Engineer: The target is a replication-relaxation family protein from Bacillaceae.

Target sequence: LNSGAYHASVAKHMKGNKSSTQIHGSTMTIVKPDWIIELKGSKGIRDAIINIELDMGTEPIETLAQKVFKYALLAEKNRDKLHIMDIVIADNSFSNRTTLSNGIGRTENIVKRFNADSAVINRAKESGLKIIVRPLRHNVKAVYEALRKN

Starting minibinder: MKKSEQKRLFKILLTSWYRFMKKALEKAGRSSRRARRRLRRFFKEILKEFEEDLKNGDNFDFEIV

Predicted structure:
């Protein structure tokens, strides 16, 4: 697929997917996102990696906050790419059986937790990590905006 | 970006998202002809909303950080 600004190169799905980085010449696995989208940027545009965390509402929000530090480390060690941690709230657009309804309540709770924690916010800013938290219904637009601004 | 390039990028994302969602349904044991039709309709609606947003200017959702 080709947009003129980006090429889709890799899409991996579900459990077992891993993102790795090199630390002191060694490769280590830091995160296991649910899905990975890699886009090759055109001339003058950084490649982008989108690490998708599908949120069913069952994971403690503190666990999500701790993952920010892991994704930030990955971003810091690979600054030649735009790194996005994309938390997708599995709202009723995903499944009629979700307990998250339109996902707004869960979204607001996660955003409140992240914004209340200067360590999380500062680490993301320092590493260049972009964090997206949106219900599925609005998530693709948010990712699109981050890519457009890259 | 030109509007045509914006549409193409968004469609690339929708294609990746469709594959993700389809796999998620399969893993959950909920993939069926009806579920796939609903998923396609959902993505058509999302694309239509994006095209309307482009006609009305840049009014996209804000990301955190």
């Amino acid at each position: 697929l080709n947009s003129g600004a980006y090429h889709a190169s890799v899409a991996k799905h579900m459990k077992g997917n891993k993102s790795s980085t090199q630390i002191h010449g060694s490769t280590m696995t830091i995160v296991k996102p649910d899905w990975i989208i890699e886009l090759k940027g055109s001339k003058g545009i950084r490649d982008a990696i989108i690490n998708i965390e599908l949120d069913m509402g069952t994971e403690p929000i503190e666990t999500l906050a701790q993952k920010v530090f892991k994704y930030a480390l990955l971003a810091e060690k690979n600054r030649d790419k735009l790194h996005i941690m994309d938390i997708v709230i599995a709202d009723n657009s995903f499944s009629n059986r979700t307990t998250l309804s339109n996902g707004i309540g869960r979204t607001e709770n996660i955003v409140k937790r992240f914004n209340a924690d200067s360590a999380v916010i500062n680490r993301a800013k320092e590493s260049g990590l972009k964090i997206i938290v949106r219900p599925l219904r609005h998530n693709v637009k948010a990712v699109y905006e981050a890519l457009r601004k890259n | 970006m030109k509007k045509s390039e914006q549409k193409r990028l968004f469609k690339i994302l929708l294609t990746s998202w469709y594959r993700f969602m389809k796999k998620a349904l399969e893993k959950a044991g909920r993939s069926s002809r009806r579920a796939r039709r609903r998923l396609r309709r959902f993505f058509k609606e999302i694309l239509k909303e994006f095209e309307e947003d482009l006609k009305n200017g840049d009014n996209f959702d804000f990301e955190i950080v």

Analyst: Every structure and outcome here is a computational prediction about the binding interface, not a measurement.

Engineer: Is the binder variant Arg30→Lys/Phe50→Tyr/Asp53→Phe/Glu63→Lys going to bind the target worse?

Analyst: Yes, it is predicted to bind worse than the starting design, which remains the current lead. Replacing Asp53 removes a salt bridge to target Lys141, and Tyr50 only grazes target Tyr144, where Phe50 packed. Those losses may outweigh relief of the repulsion between binder Arg30 and target Arg97.

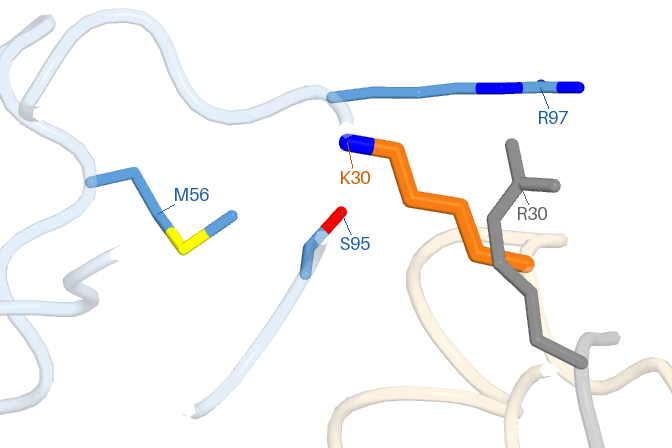
Arg30→Lys near target Met56, Ser95 and Arg97, with the old side chain gray, the new one orange and target residues blue. The close-ups each come from a single predicted structure, whose polar contacts are dashed; a bond that most other predictions lack is treated as absent in the text.

Engineer: If I introduce Leu13→Phe/Phe20→Tyr/Lys23→Gln/Lys27→Gly, does binding go down?

Analyst: Yes, predicted binding drops sharply, and the binder cannot be placed reliably. In the current lead, Leu13 sits against target Val140, Val143, Tyr144 and Leu147, while Phe20 meets strand residues including target Trp35, Ile52 and Leu54. Extra bulk or a hydroxyl may fit these largely nonpolar sites poorly, and glycine may weaken the binder's first helix.

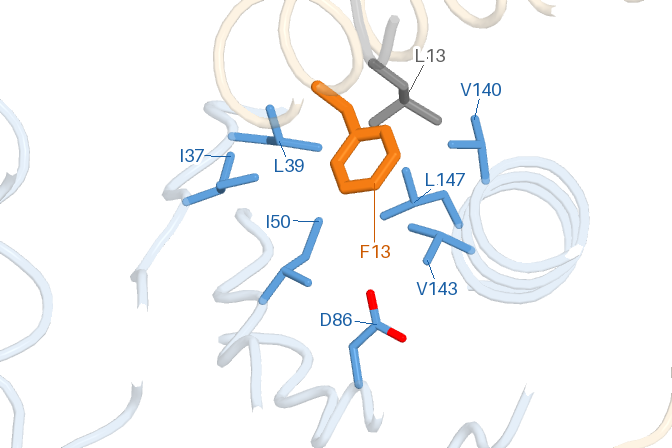
Leu13→Phe among target Ile37, Val140, Val143 and Leu147.

Engineer: Tell me if Leu9→Met/Lys23→Glu/Glu45→Arg/Phe62→Lys compromises binding.

Analyst: Yes, modelled binding is badly compromised. Met9 keeps leucine's partners, but binder position 62 loses a backbone hydrogen bond to target Arg134, and binder Glu49 loses its salt bridge to target Arg137. Glu45 lay near that same arginine, so making it positive may be unfavorable.

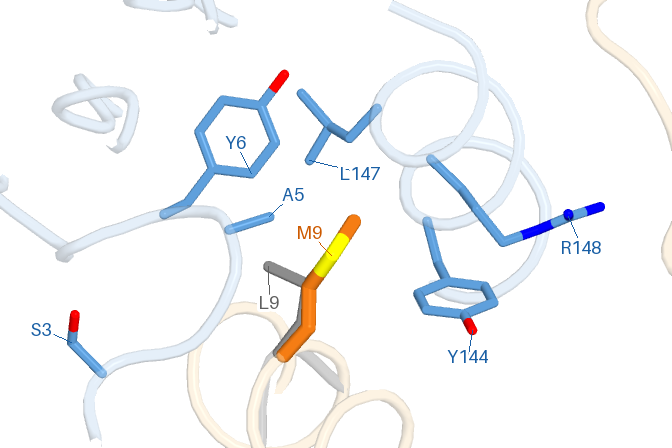
Leu9→Met beside target Tyr6, Tyr144, Leu147 and Arg148.

Engineer: Does Glu5→Gln/Asp61→Asn/Phe62→Gln improve this binder's affinity for the target?

Analyst: No, predicted affinity is steady, so the current lead stays. Gln5 and Asn61 make only glancing contacts, and Gln62 trades the backbone hydrogen bond to target Arg134 for packing against target Ala142. The binder's tail apparently does not need an aromatic ring at position 62.

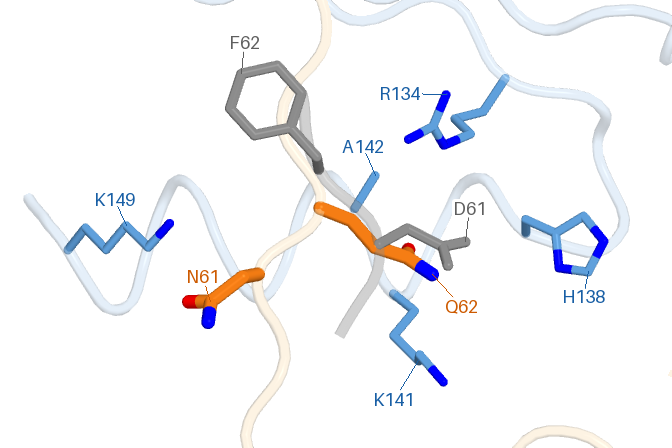
Phe62→Gln/Asp61→Asn near target Arg134, Ala142 and Lys149.

Engineer: Does the Leu14→Arg/Phe42→His/Phe62→Leu variant enhance binding?

Analyst: No, it reduces computed binding. Arg14 gives up leucine's contact with target Val140. His42 hydrogen-bonds to target Ser93 but loses target Leu136, and binder Gln6 and Phe10 both lose interactions with target Tyr144. Trading nonpolar packing for polar groups is a plausible cost.

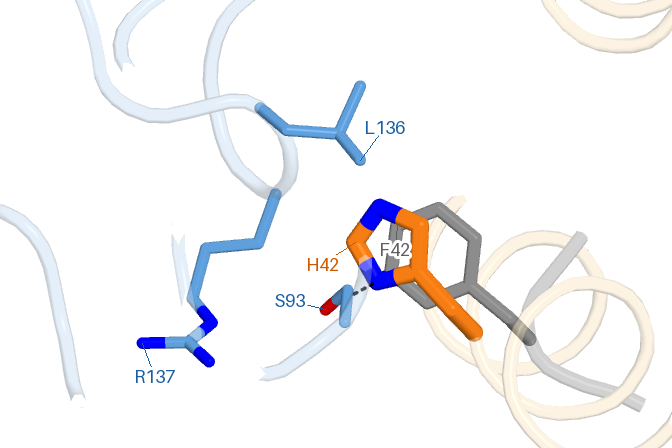
Phe42→His beside target Ser93, Leu136 and Arg137.

Engineer: Is Phe50→Tyr/Phe60→Leu/Phe62→Ile going to bind worse?

Analyst: Yes, far worse in the prediction. Tyr50 still rests on target Tyr144 and adds a hydrogen bond to it, Leu60 keeps contact with target Glu145, and Ile62 loses the backbone hydrogen bond to target Arg134. These modest changes don't explain so large a drop.

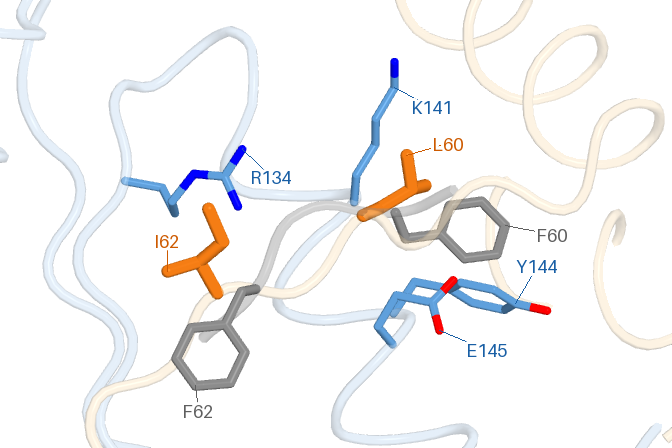
Phe62→Ile/Phe60→Leu near target Arg134, Lys141, Tyr144 and Glu145.

Engineer: So if I introduce Leu14→Ala alone, does binding go down?

Analyst: No, predicted binding goes up, and this design becomes the current lead. Leucine packed against target Val140, which alanine scarcely reaches. Elsewhere along the first helix, binder Glu5, Ile12 and Met21 gain contacts with target Gly4, Ala8 and Leu54, respectively, although binder Leu13 loses target Val140. A smaller side chain may let the whole helix settle more favorably.

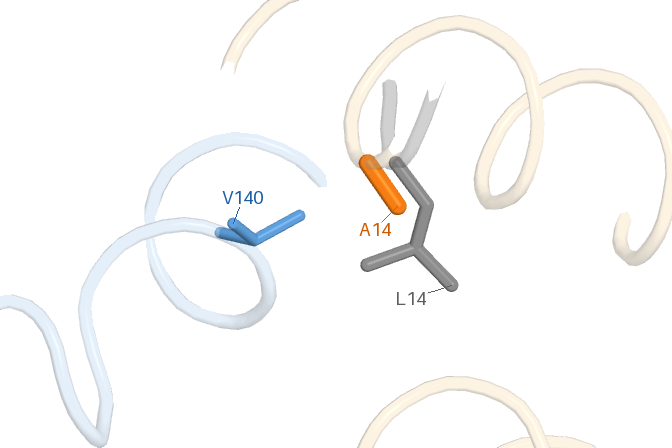
Leu14→Ala next to target Val140.

Engineer: Tell me if adding Leu25→Lys/Phe43→Leu/Glu49→Asn compromises binding.

Analyst: Yes, it is predicted to do so severely, and no dependable bound arrangement emerges. In the current lead, Leu25 lies against target Phe94 and Glu49 pairs with target Arg137. Charging the former and neutralizing the latter could undermine both contacts, though the smaller residue at binder position 43 might also matter.

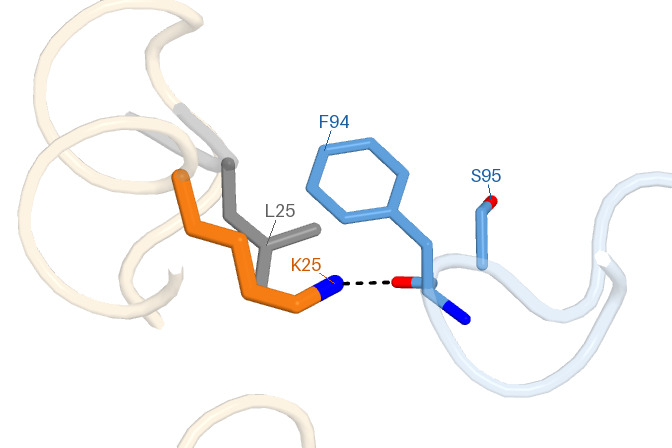
Leu25→Lys near target Phe94 and Ser95.

Engineer: Does Met1→Glu/Phe42→Met/Glu49→Arg improve affinity?

Analyst: No, expected affinity drops steeply. The binder shifts on the target, Glu1 loses methionine's contacts with target Ala5 and Arg148, and Met42 keeps target Ser93 and Leu136 but not Arg137. Reversing the charge at binder position 49 also removes the salt bridge to that arginine and may repel it.

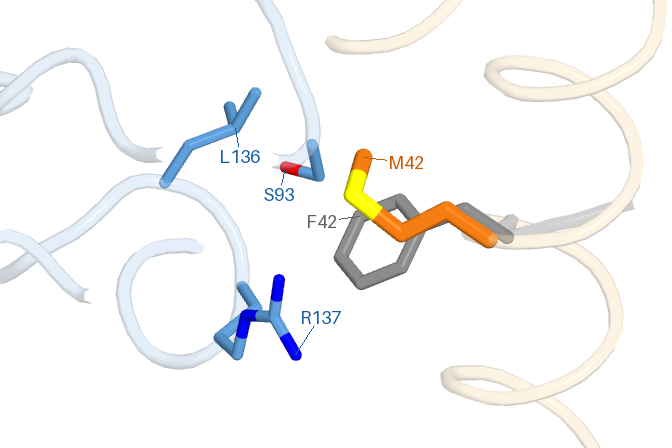
Phe42→Met beside target Ser93, Leu136 and Arg137.

Engineer: Does the Leu13→Val/Trp17→Ile/Phe62→Leu variant enhance binding?

Analyst: Yes, it enhances predicted binding, and all three substitutions join Ala14 in the current lead. Val13 packs against target Val140 and Val143, giving up Tyr144 and Leu147. Trp17 reached target Ile37, Ile50 and Ile52 and hydrogen-bonded to target Asn139, whereas Ile17 keeps only target Val140. Binder position 62 has no stable contact before or after. Compact side chains may seat the first helix more comfortably, but the contacts alone don't account for the gain.

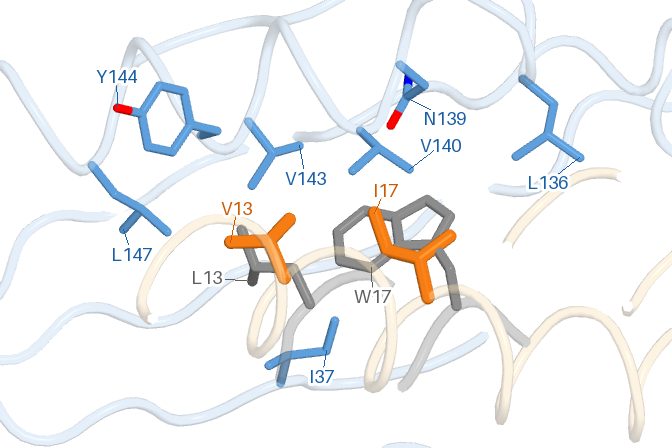
Trp17→Ile/Leu13→Val among target Ile37, Asn139, Val140 and Val143.

Engineer: Is Lys23→Met/Arg38→Lys/Asp61→Ser going to bind worse?

Analyst: No, it is modelled to bind about equally and is not carried forward. Met23 lies on target Trp35 as lysine did, suggesting that the hydrocarbon portion supplies that contact. Lys38 preserves the hydrogen bond to the backbone of target Asn92 and adds one to target Asn96. Ser61 removes a negative charge near target Glu145, yet the combination brings no net benefit.

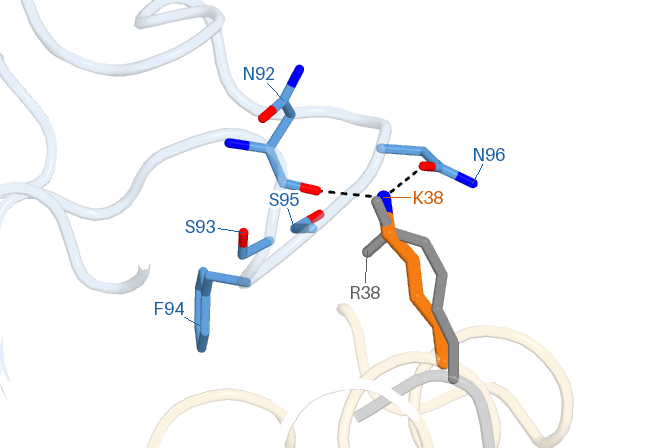
Arg38→Lys beside target Asn92, Ser93 and Asn96.

Engineer: If I introduce Phe10→Tyr/Ala14→Leu/Arg30→Lys/Phe43→Ile, does binding go down?

Analyst: Yes, computed binding drops. Tyr10 keeps phenylalanine's partners, while Lys30 and Ile43 lose what were only faint contacts. Leu14 returns to target Val140, and binder Met21 loses target Leu54, a contact it gained with Ala14. That fits a preference for a small residue at binder position 14, although the other substitutions may contribute.

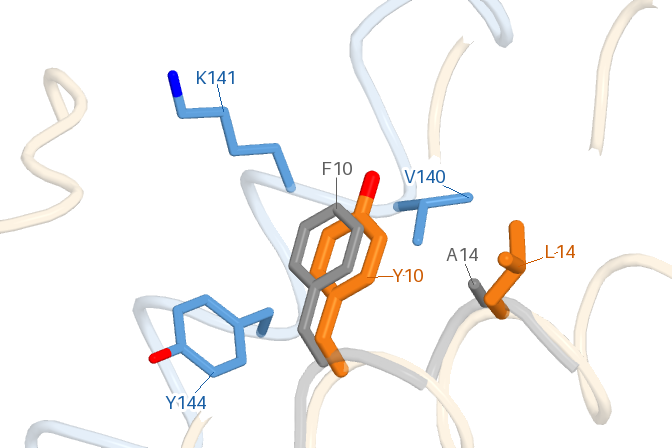
Phe10→Tyr/Ala14→Leu near target Val140, Lys141 and Tyr144.

Engineer: Tell me if Gln6→Ser/Phe10→Met/Phe50→Val/Phe60→Trp compromises binding.

Analyst: Yes, predicted binding is greatly weakened. Ser6 still hydrogen-bonds to target Tyr144, and Trp60 still meets target Lys141. However, the rings of binder Phe10 and Phe50, which both packed against that tyrosine, are gone, and binder Val13 and Ile17 lose target Val140. Flexible methionine and short valine may be poor replacements for broad aromatic surfaces.

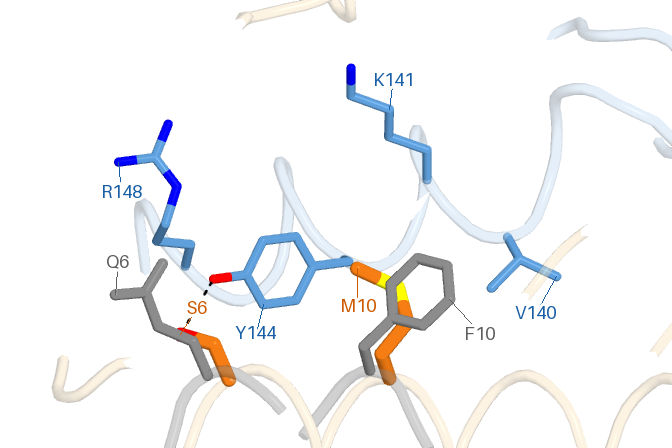
Phe10→Met/Gln6→Ser near target Val140, Lys141, Tyr144 and Arg148.

Engineer: Does Leu9→Pro/Arg30→Glu/Phe42→Gln/Phe60→Met improve affinity?

Analyst: No, modelled affinity falls a long way. Leu9 packed against target Tyr144, Leu147 and Arg148. Proline only skims the target and, lacking a backbone amide hydrogen, probably disturbs the helix. Gln42 also surrenders phenylalanine's packing around target Leu136. A new hydrogen bond from Glu30 to target Ser95 evidently cannot compensate.

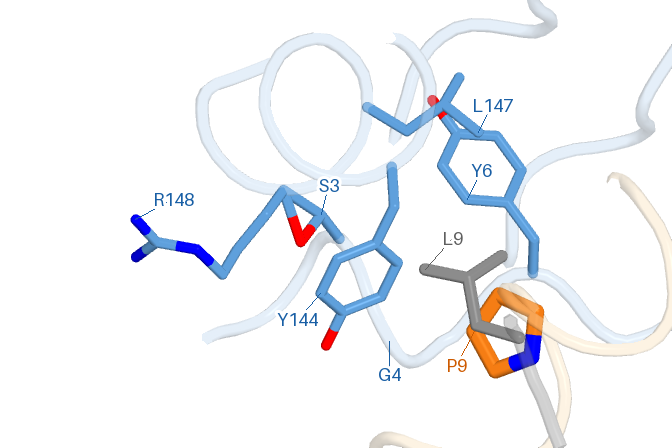
Leu9→Pro near target Tyr6, Tyr144, Leu147 and Arg148.

Engineer: Does the Met21→Ala variant enhance binding?

Analyst: No, predicted binding is essentially unaltered, and Met21 stays. Alanine loses most of methionine's contact with target Leu54, Phe94 and Leu136. Meanwhile, binder Ile17 gains target Asn139 and Val143, and binder Phe20 exchanges target Asp34 for Val88, so neighboring residues may make up the difference.

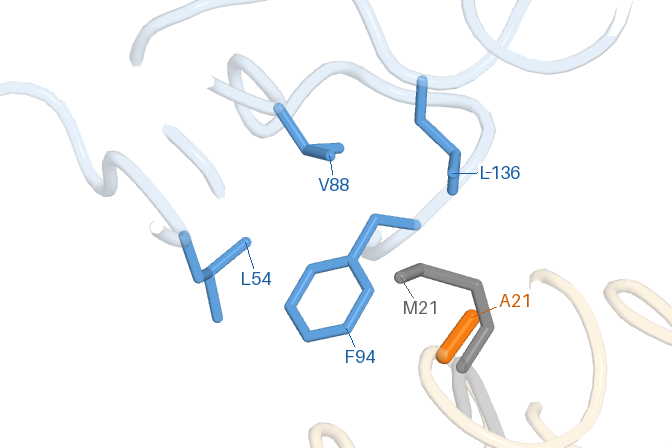
Met21→Ala among target Leu54, Val88, Phe94 and Leu136.

Engineer: Is the Phe42→Leu variant going to bind worse?

Analyst: No, about equally by prediction, so the current lead is unchanged. From the binder's second helix, leucine reaches target Ser93, Leu136 and Arg137 just as phenylalanine does. This patch seems to accept nonpolar bulk without requiring a ring.

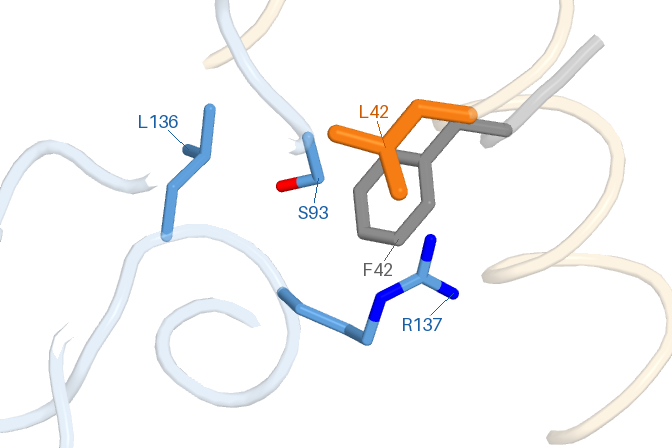
Phe42→Leu beside target Ser93, Leu136 and Arg137.

Engineer: If I introduce Ala28→His/Ala35→Asn/Phe42→Leu/Lys48→Glu, does binding go down?

Analyst: No, computed binding goes up, and the current lead takes all four substitutions. Neither alanine had a stable contact, but His28 now packs against target Met56, and Asn35 brushes the target loop from Phe94 to Asn96. Binder Ser16 also gains a hydrogen bond to target Trp35. Leu42 keeps the same partners and was neutral alone, so the gain probably involves the other substitutions. Their shares are unresolved, including that of Glu48, which makes no lasting contact.

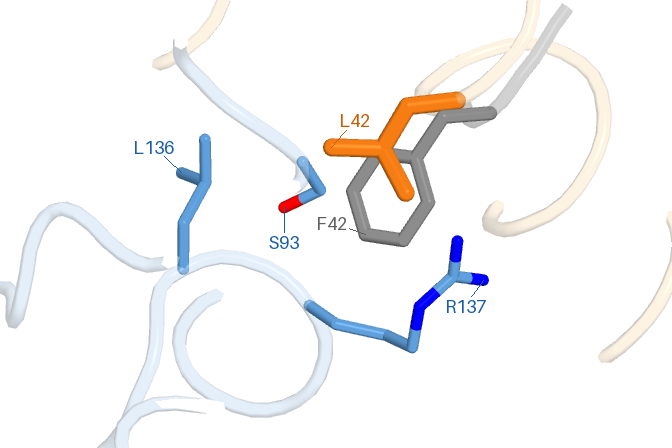
Phe42→Leu in this combination, with target Ser93, Leu136 and Arg137.

Engineer: Tell me if Phe10→Tyr/Val13→Pro/Phe50→His compromises binding.

Analyst: Yes, expected binding suffers heavily. His50 still meets target Tyr144, but the binder moves, and its positions 10 and 13 lose their hold on the target helix around Val140. Binder Gln6 also loses its hydrogen bond to target Tyr144. Proline within the first helix is the likeliest cause, though it is not tested alone.

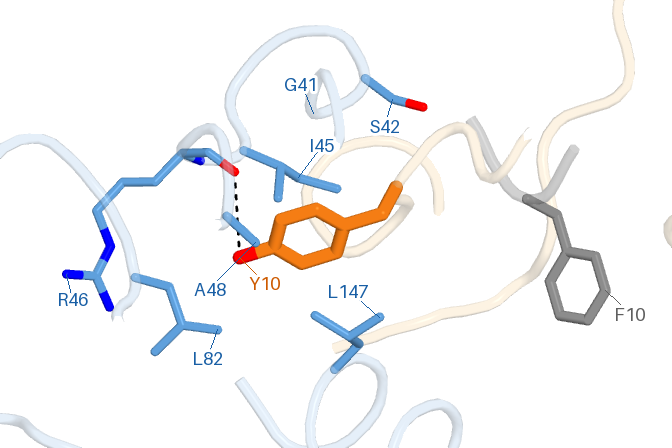
Phe10→Tyr, with the old binder laid onto the new pose, near target Gly41, Ser42, Ile45 and Arg46.

Engineer: Does Leu42→Trp improve affinity?

Analyst: No, predicted affinity holds steady, and Leu42 stays. Tryptophan keeps leucine's partners, reaches target Val140 and hydrogen-bonds to the backbone of target Leu136. Binder Phe43 loses its packing against those same two residues, so the larger ring may simply take over its neighbor's role.

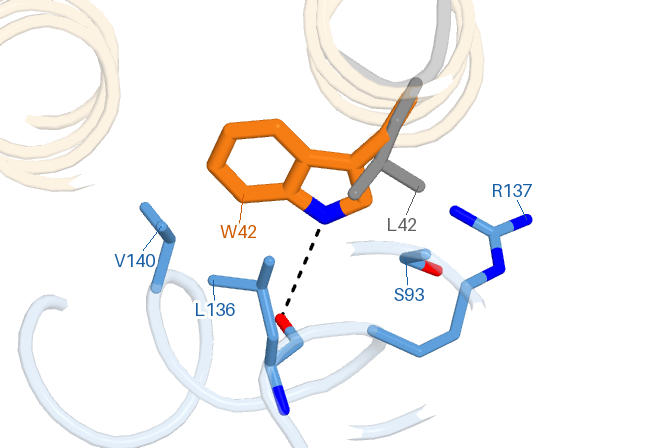
Leu42→Trp beside target Ser93, Leu136, Arg137 and Val140.

Engineer: Which design is best overall?

Analyst: The current lead, carrying Leu13→Val/Leu14→Ala/Trp17→Ile/Ala28→His/Ala35→Asn/Phe42→Leu/Lys48→Glu/Phe62→Leu. It is predicted to bind far better than the starting design, with a confidently modelled interface.

Its sequence: MKKSEQKRLFKIVATSIYRFMKKALEKHGRSSRRNRRRLRRLFKEILEEFEEDLKNGDNFDLEIV

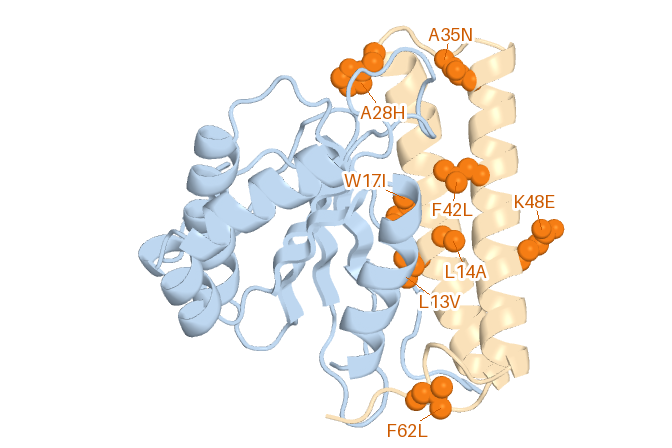
The whole final complex, with the target pale blue, the binder pale orange and side chains that differ from the start as orange spheres.

Engineer: What does this target want from a binder?

Analyst: The predictions favor an unbroken first helix with a mostly nonpolar face. Binder Leu9 and Phe10, joined by Phe50 from the second helix, pack around target Tyr144, while binder Gln6 hydrogen-bonds to it. Near target Val140, compact side chains are favored: Val13, Ala14 and Ile17, of which only alanine's benefit is shown alone. Binder Ser16 hydrogen-bonds to target Trp35, Phe20 covers the target strands, Ala24 and Leu25 meet target Phe94, and His28 reaches target Met56.

On the second helix, phenylalanine, leucine and tryptophan serve about equally at position 42. Arginine or lysine at position 38 can hydrogen-bond to the backbone of target Asn92, and an acidic side chain, Glu45 in the best design, pairs with target Arg137.

The predictions argue against proline in the first helix, added bulk at binder positions 13 and 14, polar replacements at 42, positive charge at 45 or 49, and replacing Phe10 or Phe50. Those warnings come mostly from combined substitutions, so each is tentative. Extra contacts or hydrogen bonds alone do not reliably improve predicted binding.